Side-chain changes in a minibinder against a DUF4417 domain-containing protein

The target is a DUF4417 domain-containing protein, with this sequence: MRKVFLERNYENINKCIFPGKGIYGIPEIKRETYQGCEWIGFNYVATKKSDREKTGVHFYIDDYQFIRLWNAPDRYIPVLKNYKYVMSPDFSIYADFPAALQIYNHYRKHWFGAYMQLNGIAVIPSICWGTPESFSWCFEGEPTQSVVSVSSVGTQMNRKSREFFLCGYREMLERLQPEQIIFFGKIPEGCQGNIIPVETFSRKFERENTNGW

The starting minibinder is: GTEIEEILVRDNRLLLKLAEDADDDDYIRHPLAEDEPVEDLDLSDHAGEFQPEGDILDLKARRNGDHLEIRVLEENDKGERSIRTYRLPLTRR

Predicted structure:
Amino acid sequence: MRKVFLERNYENINKCIFPGKGIYGIPEIKRETYQGCEWIGFNYVATKKSDREKTGVHFYIDDYQFIRLWNAPDRYIPVLKNYKYVMSPDFSIYADFPAALQIYNHYRKHWFGAYMQLNGIAVIPSICWGTPESFSWCFEGEPTQSVVSVSSVGTQMNRKSREFFLCGYREMLERLQPEQIIFFGKIPEGCQGNIIPVETFSRKFERENTNGW
Amino acid sequence: GTEIEEILVRDNRLLLKLAEDADDDDYIRHPLAEDEPVEDLDLSDHAGEFQPEGDILDLKARRNGDHLEIRVLEENDKGERSIRTYRLPLTRR
Repeated sequence: MRKVFLERNYENINKCIFPGKGIYGIPEIKRETYQGCEWIGFNYVATKKSDREKTGVHFYIDDYQFIRLWNAPDRYIPVLKNYKYVMSPDFSIYADFPAALQIYNHYRKHWFGAYMQLNGIAVIPSICWGTPESFSWCFEGEPTQSVVSVSSVGTQMNRKSREFFLCGYREMLERLQPEQIIFFGKIPEGCQGNIIPVETFSRKFERENTNGW
Repeated sequence: GTEIEEILVRDNRLLLKLAEDADDDDYIRHPLAEDEPVEDLDLSDHAGEFQPEGDILDLKARRNGDHLEIRVLEENDKGERSIRTYRLPLTRR
């Protein structure tokens, strides 16, 4: 057996321990400036061979498609370093999960975000929230007065979901005072701030390709 | 182009392994539609029928009868983009 970690699961703290913020010790992500780019999903970073330095990597894909970042972070740092920006990976905050697991996913986003910054990667903070109860921790470790990224995908199914999205969005604005907001998905009425709307390739592909399916 | 070494279906997900990939477990993973699920299969013997001519920027995949249809957003080395459709039989050769 080539692996030696059988005795303990270190959850990556054997690679680096970052100073945490708040009672949960959430690693901090440093602020970033944004000059624009196209955005590709992490699941395709290996196939895009050209113009990586002009391209950003996002994680608005299902968690199973990037959990390998957590399991083997050093395998992916070399390819991610070639990209202009990499979003912090938004491991999902599922409202029906126990709060401890939601906070754990927020912690993992921040550990890996900080680890990328340590490796010289320009990281765009991806801001995520759950129900209002999560507001006591879901902004911990996020920079103020930075570019941030948000996504409305999956949040506009009904009036209740839209209201929850807007509540968290307003809380984000108050707490983080972002200088720019990279916005994925349809922008609901009532979203203020310096919004930069973007589309993923998946979204563009779906729009242009609906007549063939 | 993009050379595909393995094509698998696992848990109703399309798994693609690039020939250049040094890690045996590093697959491009893409969900398949839940209303027409596909059984677990190894379709790698059909790799000759799925050889994108450019970089894969995104894909969609669905079952269509006894075939798996894969539509790929491709980009060539000049940055030109096209959508191509590939069809793989849902059987081993």

Every structure and every effect on binding described here is predicted by computation, not measured in a laboratory.

The first trial pairs L18G with I56L and gives a large predicted loss against the starting design. At the start, the binder's Leu18 rests on target Thr47, while its Ile56 packs against target Tyr44 and Thr47 and hydrogen bonds to Thr47 through its backbone. The variant cannot be placed on the target with confidence. Glycine removes a side chain and tends to destabilize a strand, and leucine lacks the beta branching that suits isoleucine to one, so either change could be responsible.

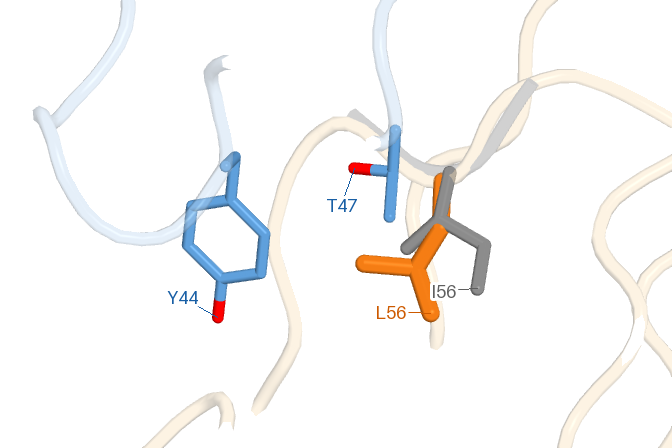
I56L beside target Tyr44 and Thr47, with the old side chain in gray, the new one in orange and the target's residues in blue. Only one of the repeated predictions is pictured each time, with dashes for its possible hydrogen bonds; the discussion ignores those that don't recur across predictions.

The second trial, L57R, brings a large predicted loss. The binder's Leu57 lies against target Lys48 and Phe201, and with arginine there is no reliable model of the complex. Putting a positive charge next to a lysine, while giving up a compact nonpolar partner for the phenyl ring, is a plausible cause.

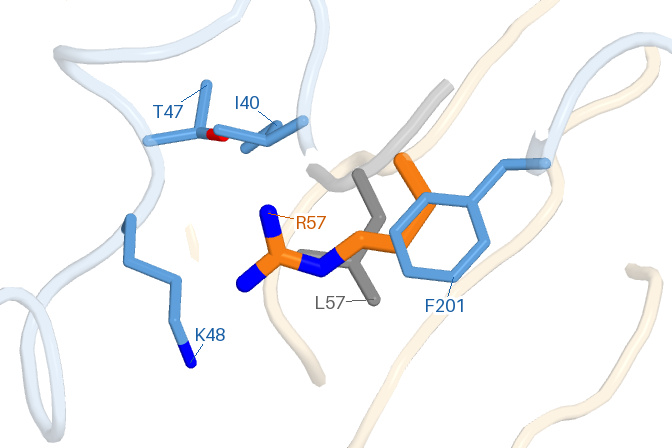
L57R with target Ile40, Thr47, Lys48 and Phe201.

Combining L57Y and L59I in the third trial yields a large predicted loss, again with no dependable binding position. The binder's Leu59 ordinarily packs on target Tyr44 and hydrogen bonds to it through the main chain. Tyrosine may be too bulky for the place Leu57 fills, or isoleucine may sit awkwardly against Tyr44; the pair does not tell us which.

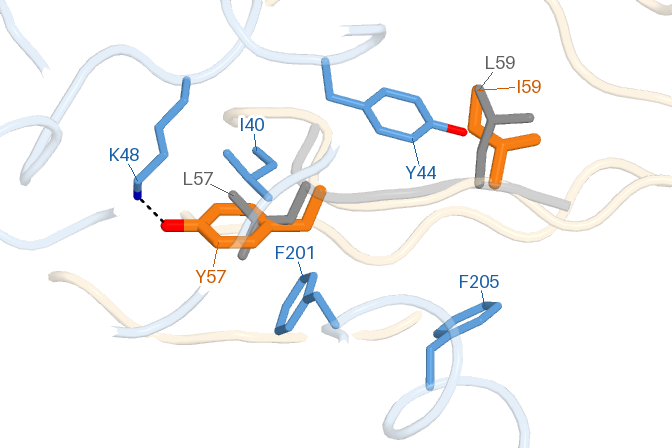
L57Y and L59I among target Ile40, Tyr44, Lys48, Phe201 and Phe205.

The fourth trial makes I28L and R29Q, for a predicted gain. The binder's Arg29 sits close to target Arg68, like charge against like. Neutral Gln29 removes that pairing while keeping the packing on target Tyr64 and the backbone hydrogen bond to target Gln65. Leu28 only grazes target Asn43 and Thr47, whereas Ile28 packed on Tyr44 and Thr47. Elsewhere, binder Ile56 adds a hydrogen bond between its backbone and that of target Thr47, and Asp55 adds one to the backbone of target Ser50. Relief of repulsion is an attractive explanation, although neither change is tested alone. Both carry forward in what is now the current lead.

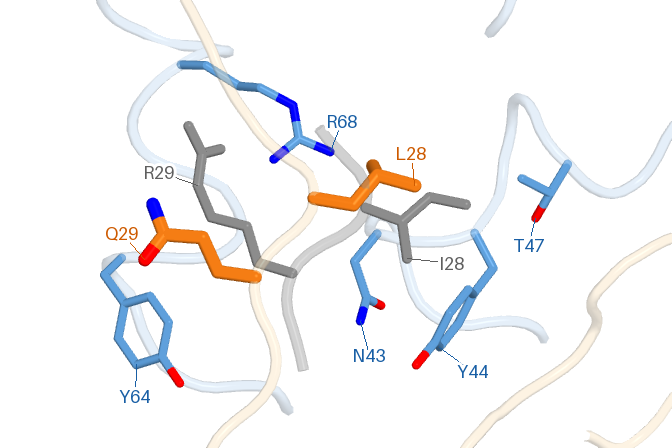
R29Q and I28L near target Asn43, Tyr44, Thr47, Tyr64 and Arg68.

With P31L and I56Y, the fifth trial shows a predicted loss against the current lead. Binder Pro31 hardly reaches target Tyr64 and Gln65, whereas Leu31 packs on Tyr64 and forms a backbone hydrogen bond to it. Tyr56 retains the isoleucine's contacts with target Tyr44 and Thr47. The interface looks no poorer, so the contacts do not explain the result.

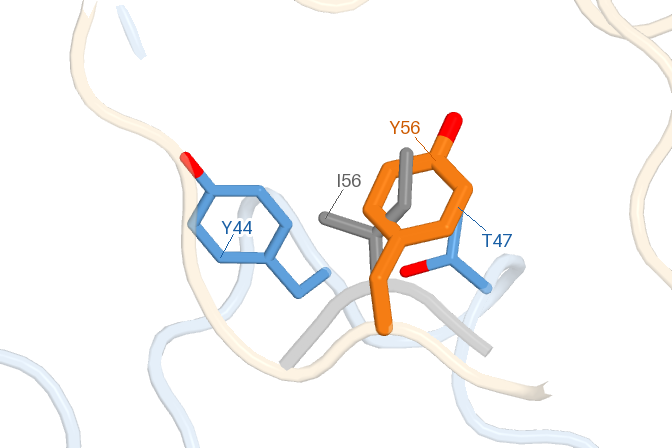
I56Y next to target Tyr44 and Thr47.

R62E, the sixth trial, produces a predicted loss. The binder's Arg62 lies on target Trp213, but glutamate finds no lasting contact. Binder Glu69 also leaves Trp213, and Asp58 and Lys60 come away from target Phe205, although some new contacts form. A long, positive side chain suits the face of an indole ring better than a short, negative one, which may be why this patch rearranges.

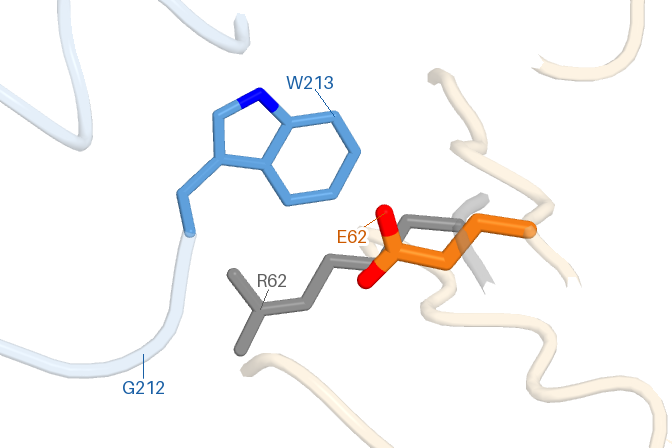
R62E alongside target Gly212 and Trp213.

The seventh trial joins D55L to K60A, and the predicted loss is large. Binder Asp55 packs along target Thr47, Lys48 and Lys49 and hydrogen bonds to the backbone of Lys49 and Ser50. Leucine has no polar group for those bonds and keeps only the packing on Lys49. Binder Lys60 spans target Phe205, Glu206 and Trp213, with a salt bridge to Glu206, while alanine reaches only Phe205. The binder shifts, and its Ile56 loses the backbone bonds to target Thr47. Two polar anchors on the same strand go at once, and their shares of the loss cannot be separated.

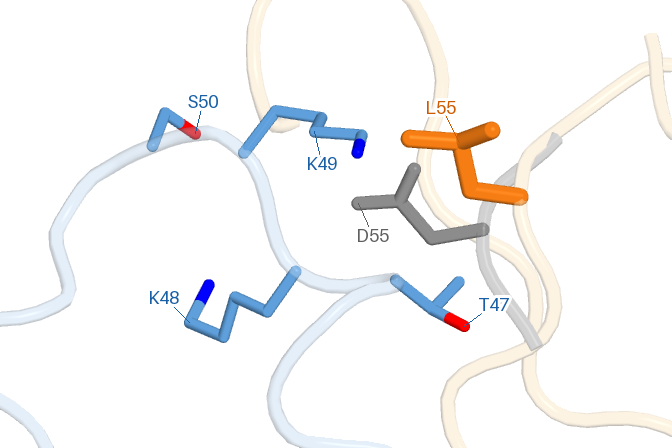
D55L by target Thr47, Lys48, Lys49 and Ser50.

In the eighth trial, D24A with R81K leads to a predicted loss. Binder Asp24, in a loop, packs on target Arg75, which alanine scarcely touches. Lys81 keeps the arginine's salt bridge to target Glu38 and its packing on Phe201, and no longer lies close to the like charges of target Lys48 and Lys204. Removing an acid beside Arg75 could be costly, but a subtler effect of the lysine is equally possible.

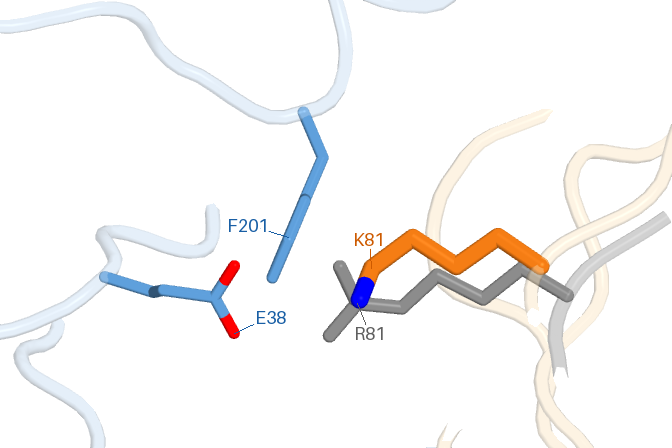
R81K with target Glu38 and Phe201.

The ninth trial, R13H with D58L, leaves predicted binding essentially unchanged. Binder His13 keeps the arginine's packing on target Tyr64 and adds a hydrogen bond to it. Leu58 touches the same target residues as Asp58: Tyr44, Phe201, Ser202 and Phe205. Leucine might seem the natural choice among these rings, yet the pair offers no advantage, whether because both changes are neutral or because they cancel. Neither is kept.

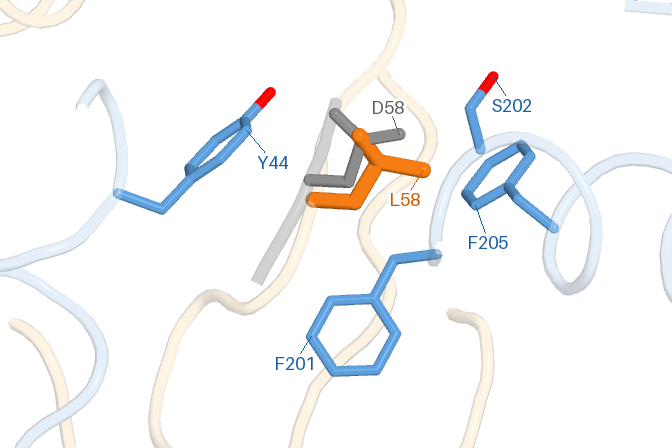
D58L amid target Tyr44, Phe201, Ser202 and Phe205.

D24Y and I56S make up the tenth trial and cause a large predicted loss. No trustworthy arrangement of the complex emerges. Tyrosine takes away the binder's negative charge beside target Arg75, and serine strips most of the side chain that covered target Tyr44 and Thr47. Every replacement of Ile56 so far accompanies a loss, but always with a second change, so its importance remains an inference.

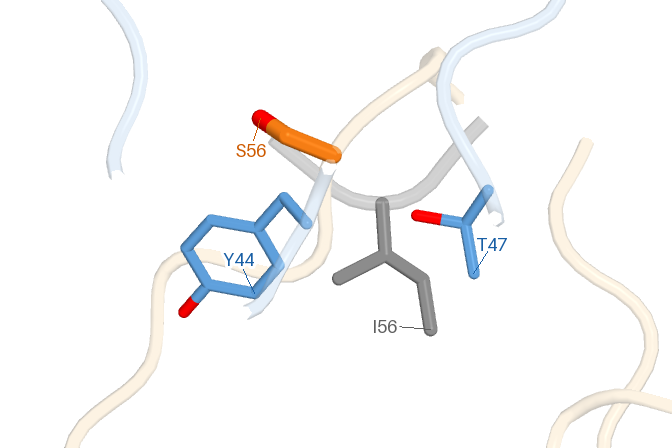
I56S against target Tyr44 and Thr47.

The eleventh trial is K60L alone, and the result is a predicted loss. Leucine still packs on target Phe205, Glu206 and Trp213, but cannot form the salt bridge to Glu206. Hydrogen bonds also reshuffle, with binder Asp55 losing its bond to the backbone of target Ser50 and Ile56 one of its bonds to Thr47. Since the local packing survives, the lysine's charge probably matters, a reading that also fits the earlier alanine.

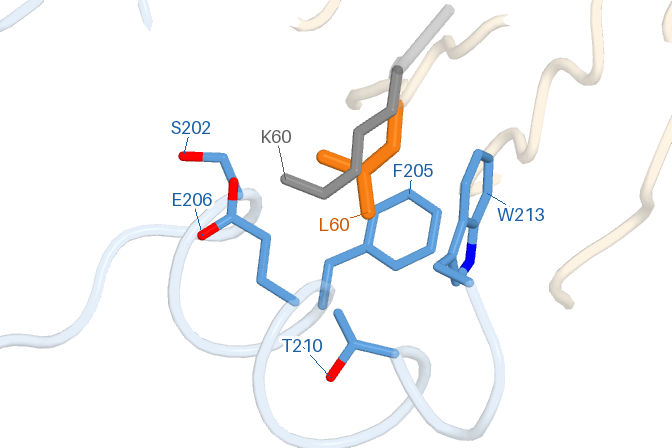
K60L near target Ser202, Phe205, Glu206, Thr210 and Trp213.

A predicted gain follows from R71K in the twelfth trial. Like the arginine, binder Lys71 hydrogen bonds to target Asn209 and packs on Trp213, though in this model it gives up contact with Phe205. Around it, binder Lys60 gains a hydrogen bond to the backbone of Trp213, and Ile83 gains packing on Asn209. The slimmer side chain may let its neighbours settle closer while preserving the positive charge. R71K joins the current lead.

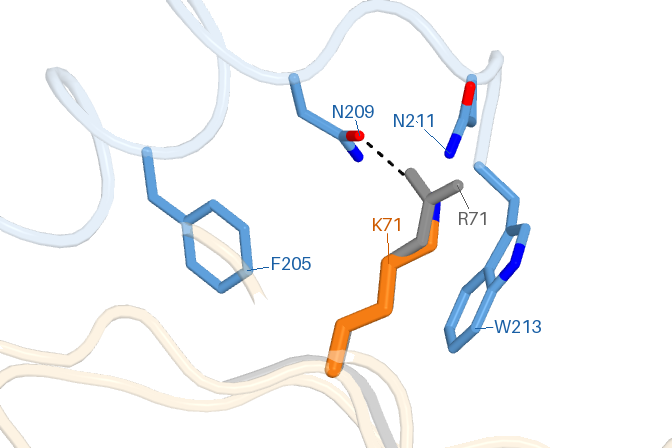
R71K with target Phe205, Asn209, Asn211 and Trp213.

The thirteenth trial tests L59Y and returns a large predicted loss. Binder Tyr59 still packs on target Tyr44, but the backbone hydrogen bond to that residue is gone. On neighbouring strands, binder Leu18 leaves target Ala46, Leu28 leaves Asn43, and Gln29 loses its backbone bond to Gln65. The ring probably fits poorly enough to disturb how the sheet sits. Taken with the earlier, confounded isoleucine result, this suggests a site particular about shape.

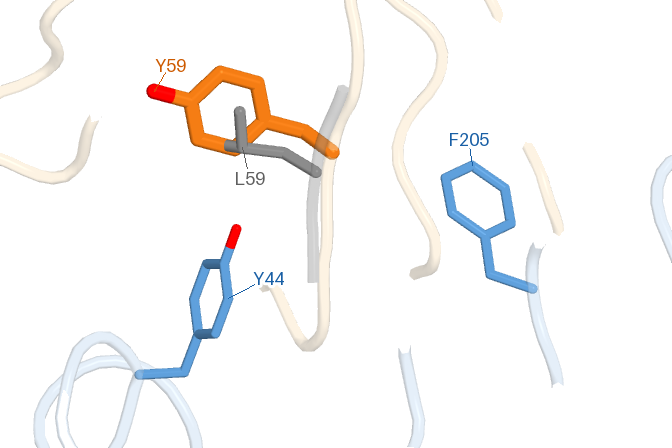
L59Y beside target Tyr44 and Phe205.

H30F and K78R together, in the fourteenth trial, deliver a predicted gain. Binder His30 hydrogen bonds to target Tyr44; phenylalanine trades that bond for packing on both Asn43 and Tyr44, while binder Leu28 withdraws from those two residues. Position 78 lies in a binder loop and has no consistent target contact as either lysine or arginine. The new aromatic packing is the likelier explanation, but it is not isolated. Both changes enter the current lead.

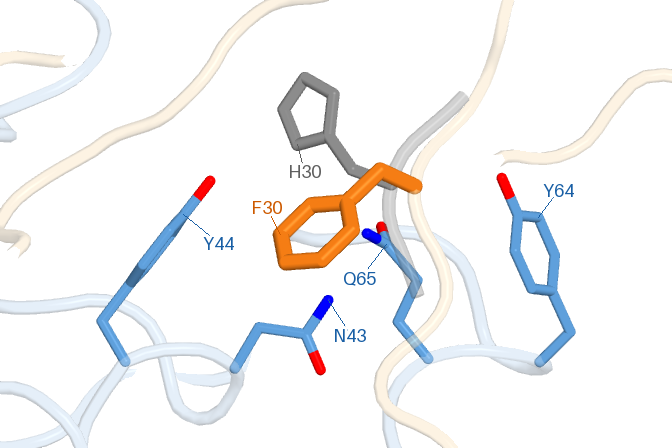
H30F among target Asn43, Tyr44, Tyr64 and Gln65.

The fifteenth trial takes R81K on its own, with a predicted loss. Binder Lys81 stays on target Phe201, but this time the salt bridge to target Glu38 disappears. Binder Asp58 also loses its packing on Phe201, and Ile83 its packing on target Glu208. Arginine's longer reach and broad charged group may hold Glu38 more dependably, though the eighth trial shows that lysine can make the bridge. Arg81 stays.

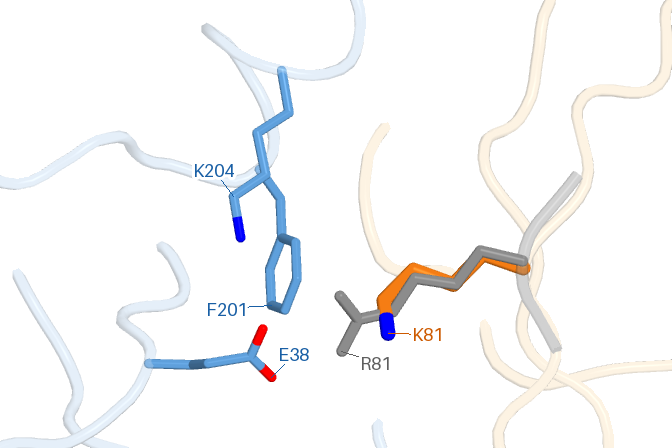
R81K near target Glu38, Phe201 and Lys204.

The best design overall comes from the fourteenth trial and carries I28L, R29Q, H30F, R71K and K78R. It has a confidently modelled interface and a large predicted gain over the start.

Its sequence is: GTEIEEILVRDNRLLLKLAEDADDDDYLQFPLAEDEPVEDLDLSDHAGEFQPEGDILDLKARRNGDHLEIKVLEENDRGERSIRTYRLPLTRR

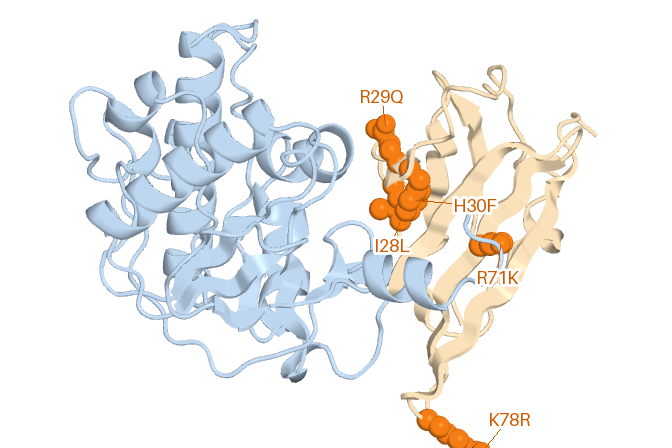
The whole final complex, with the target in pale blue, the binder in pale orange and the side chains that differ from the start as orange spheres.

The predictions favor a binder whose strand from Asp55 to Arg62 carries the interface. Position 55 appears to need a polar side chain for the backbone of target Lys49 and Ser50. Ile56, Leu57 and Leu59 supply aliphatic packing against target Tyr44, Thr47, Lys48 and Phe201, with backbone hydrogen bonds from positions 56 and 59. Long, positive side chains are favored around target Trp213: Lys60, which also pairs with Glu206, Arg62, and lysine rather than arginine at 71. Arginine is preferred at 81, facing target Glu38. On evidence from paired changes only, the models also favor neutral Gln29 near target Arg68, Phe30 against Tyr44 and Asp24 beside Arg75, while position 58 appears to accept aspartate or leucine. They argue against arginine at 57, tyrosine at 59, glutamate at 62, and giving up the charge at 60 for purely nonpolar packing.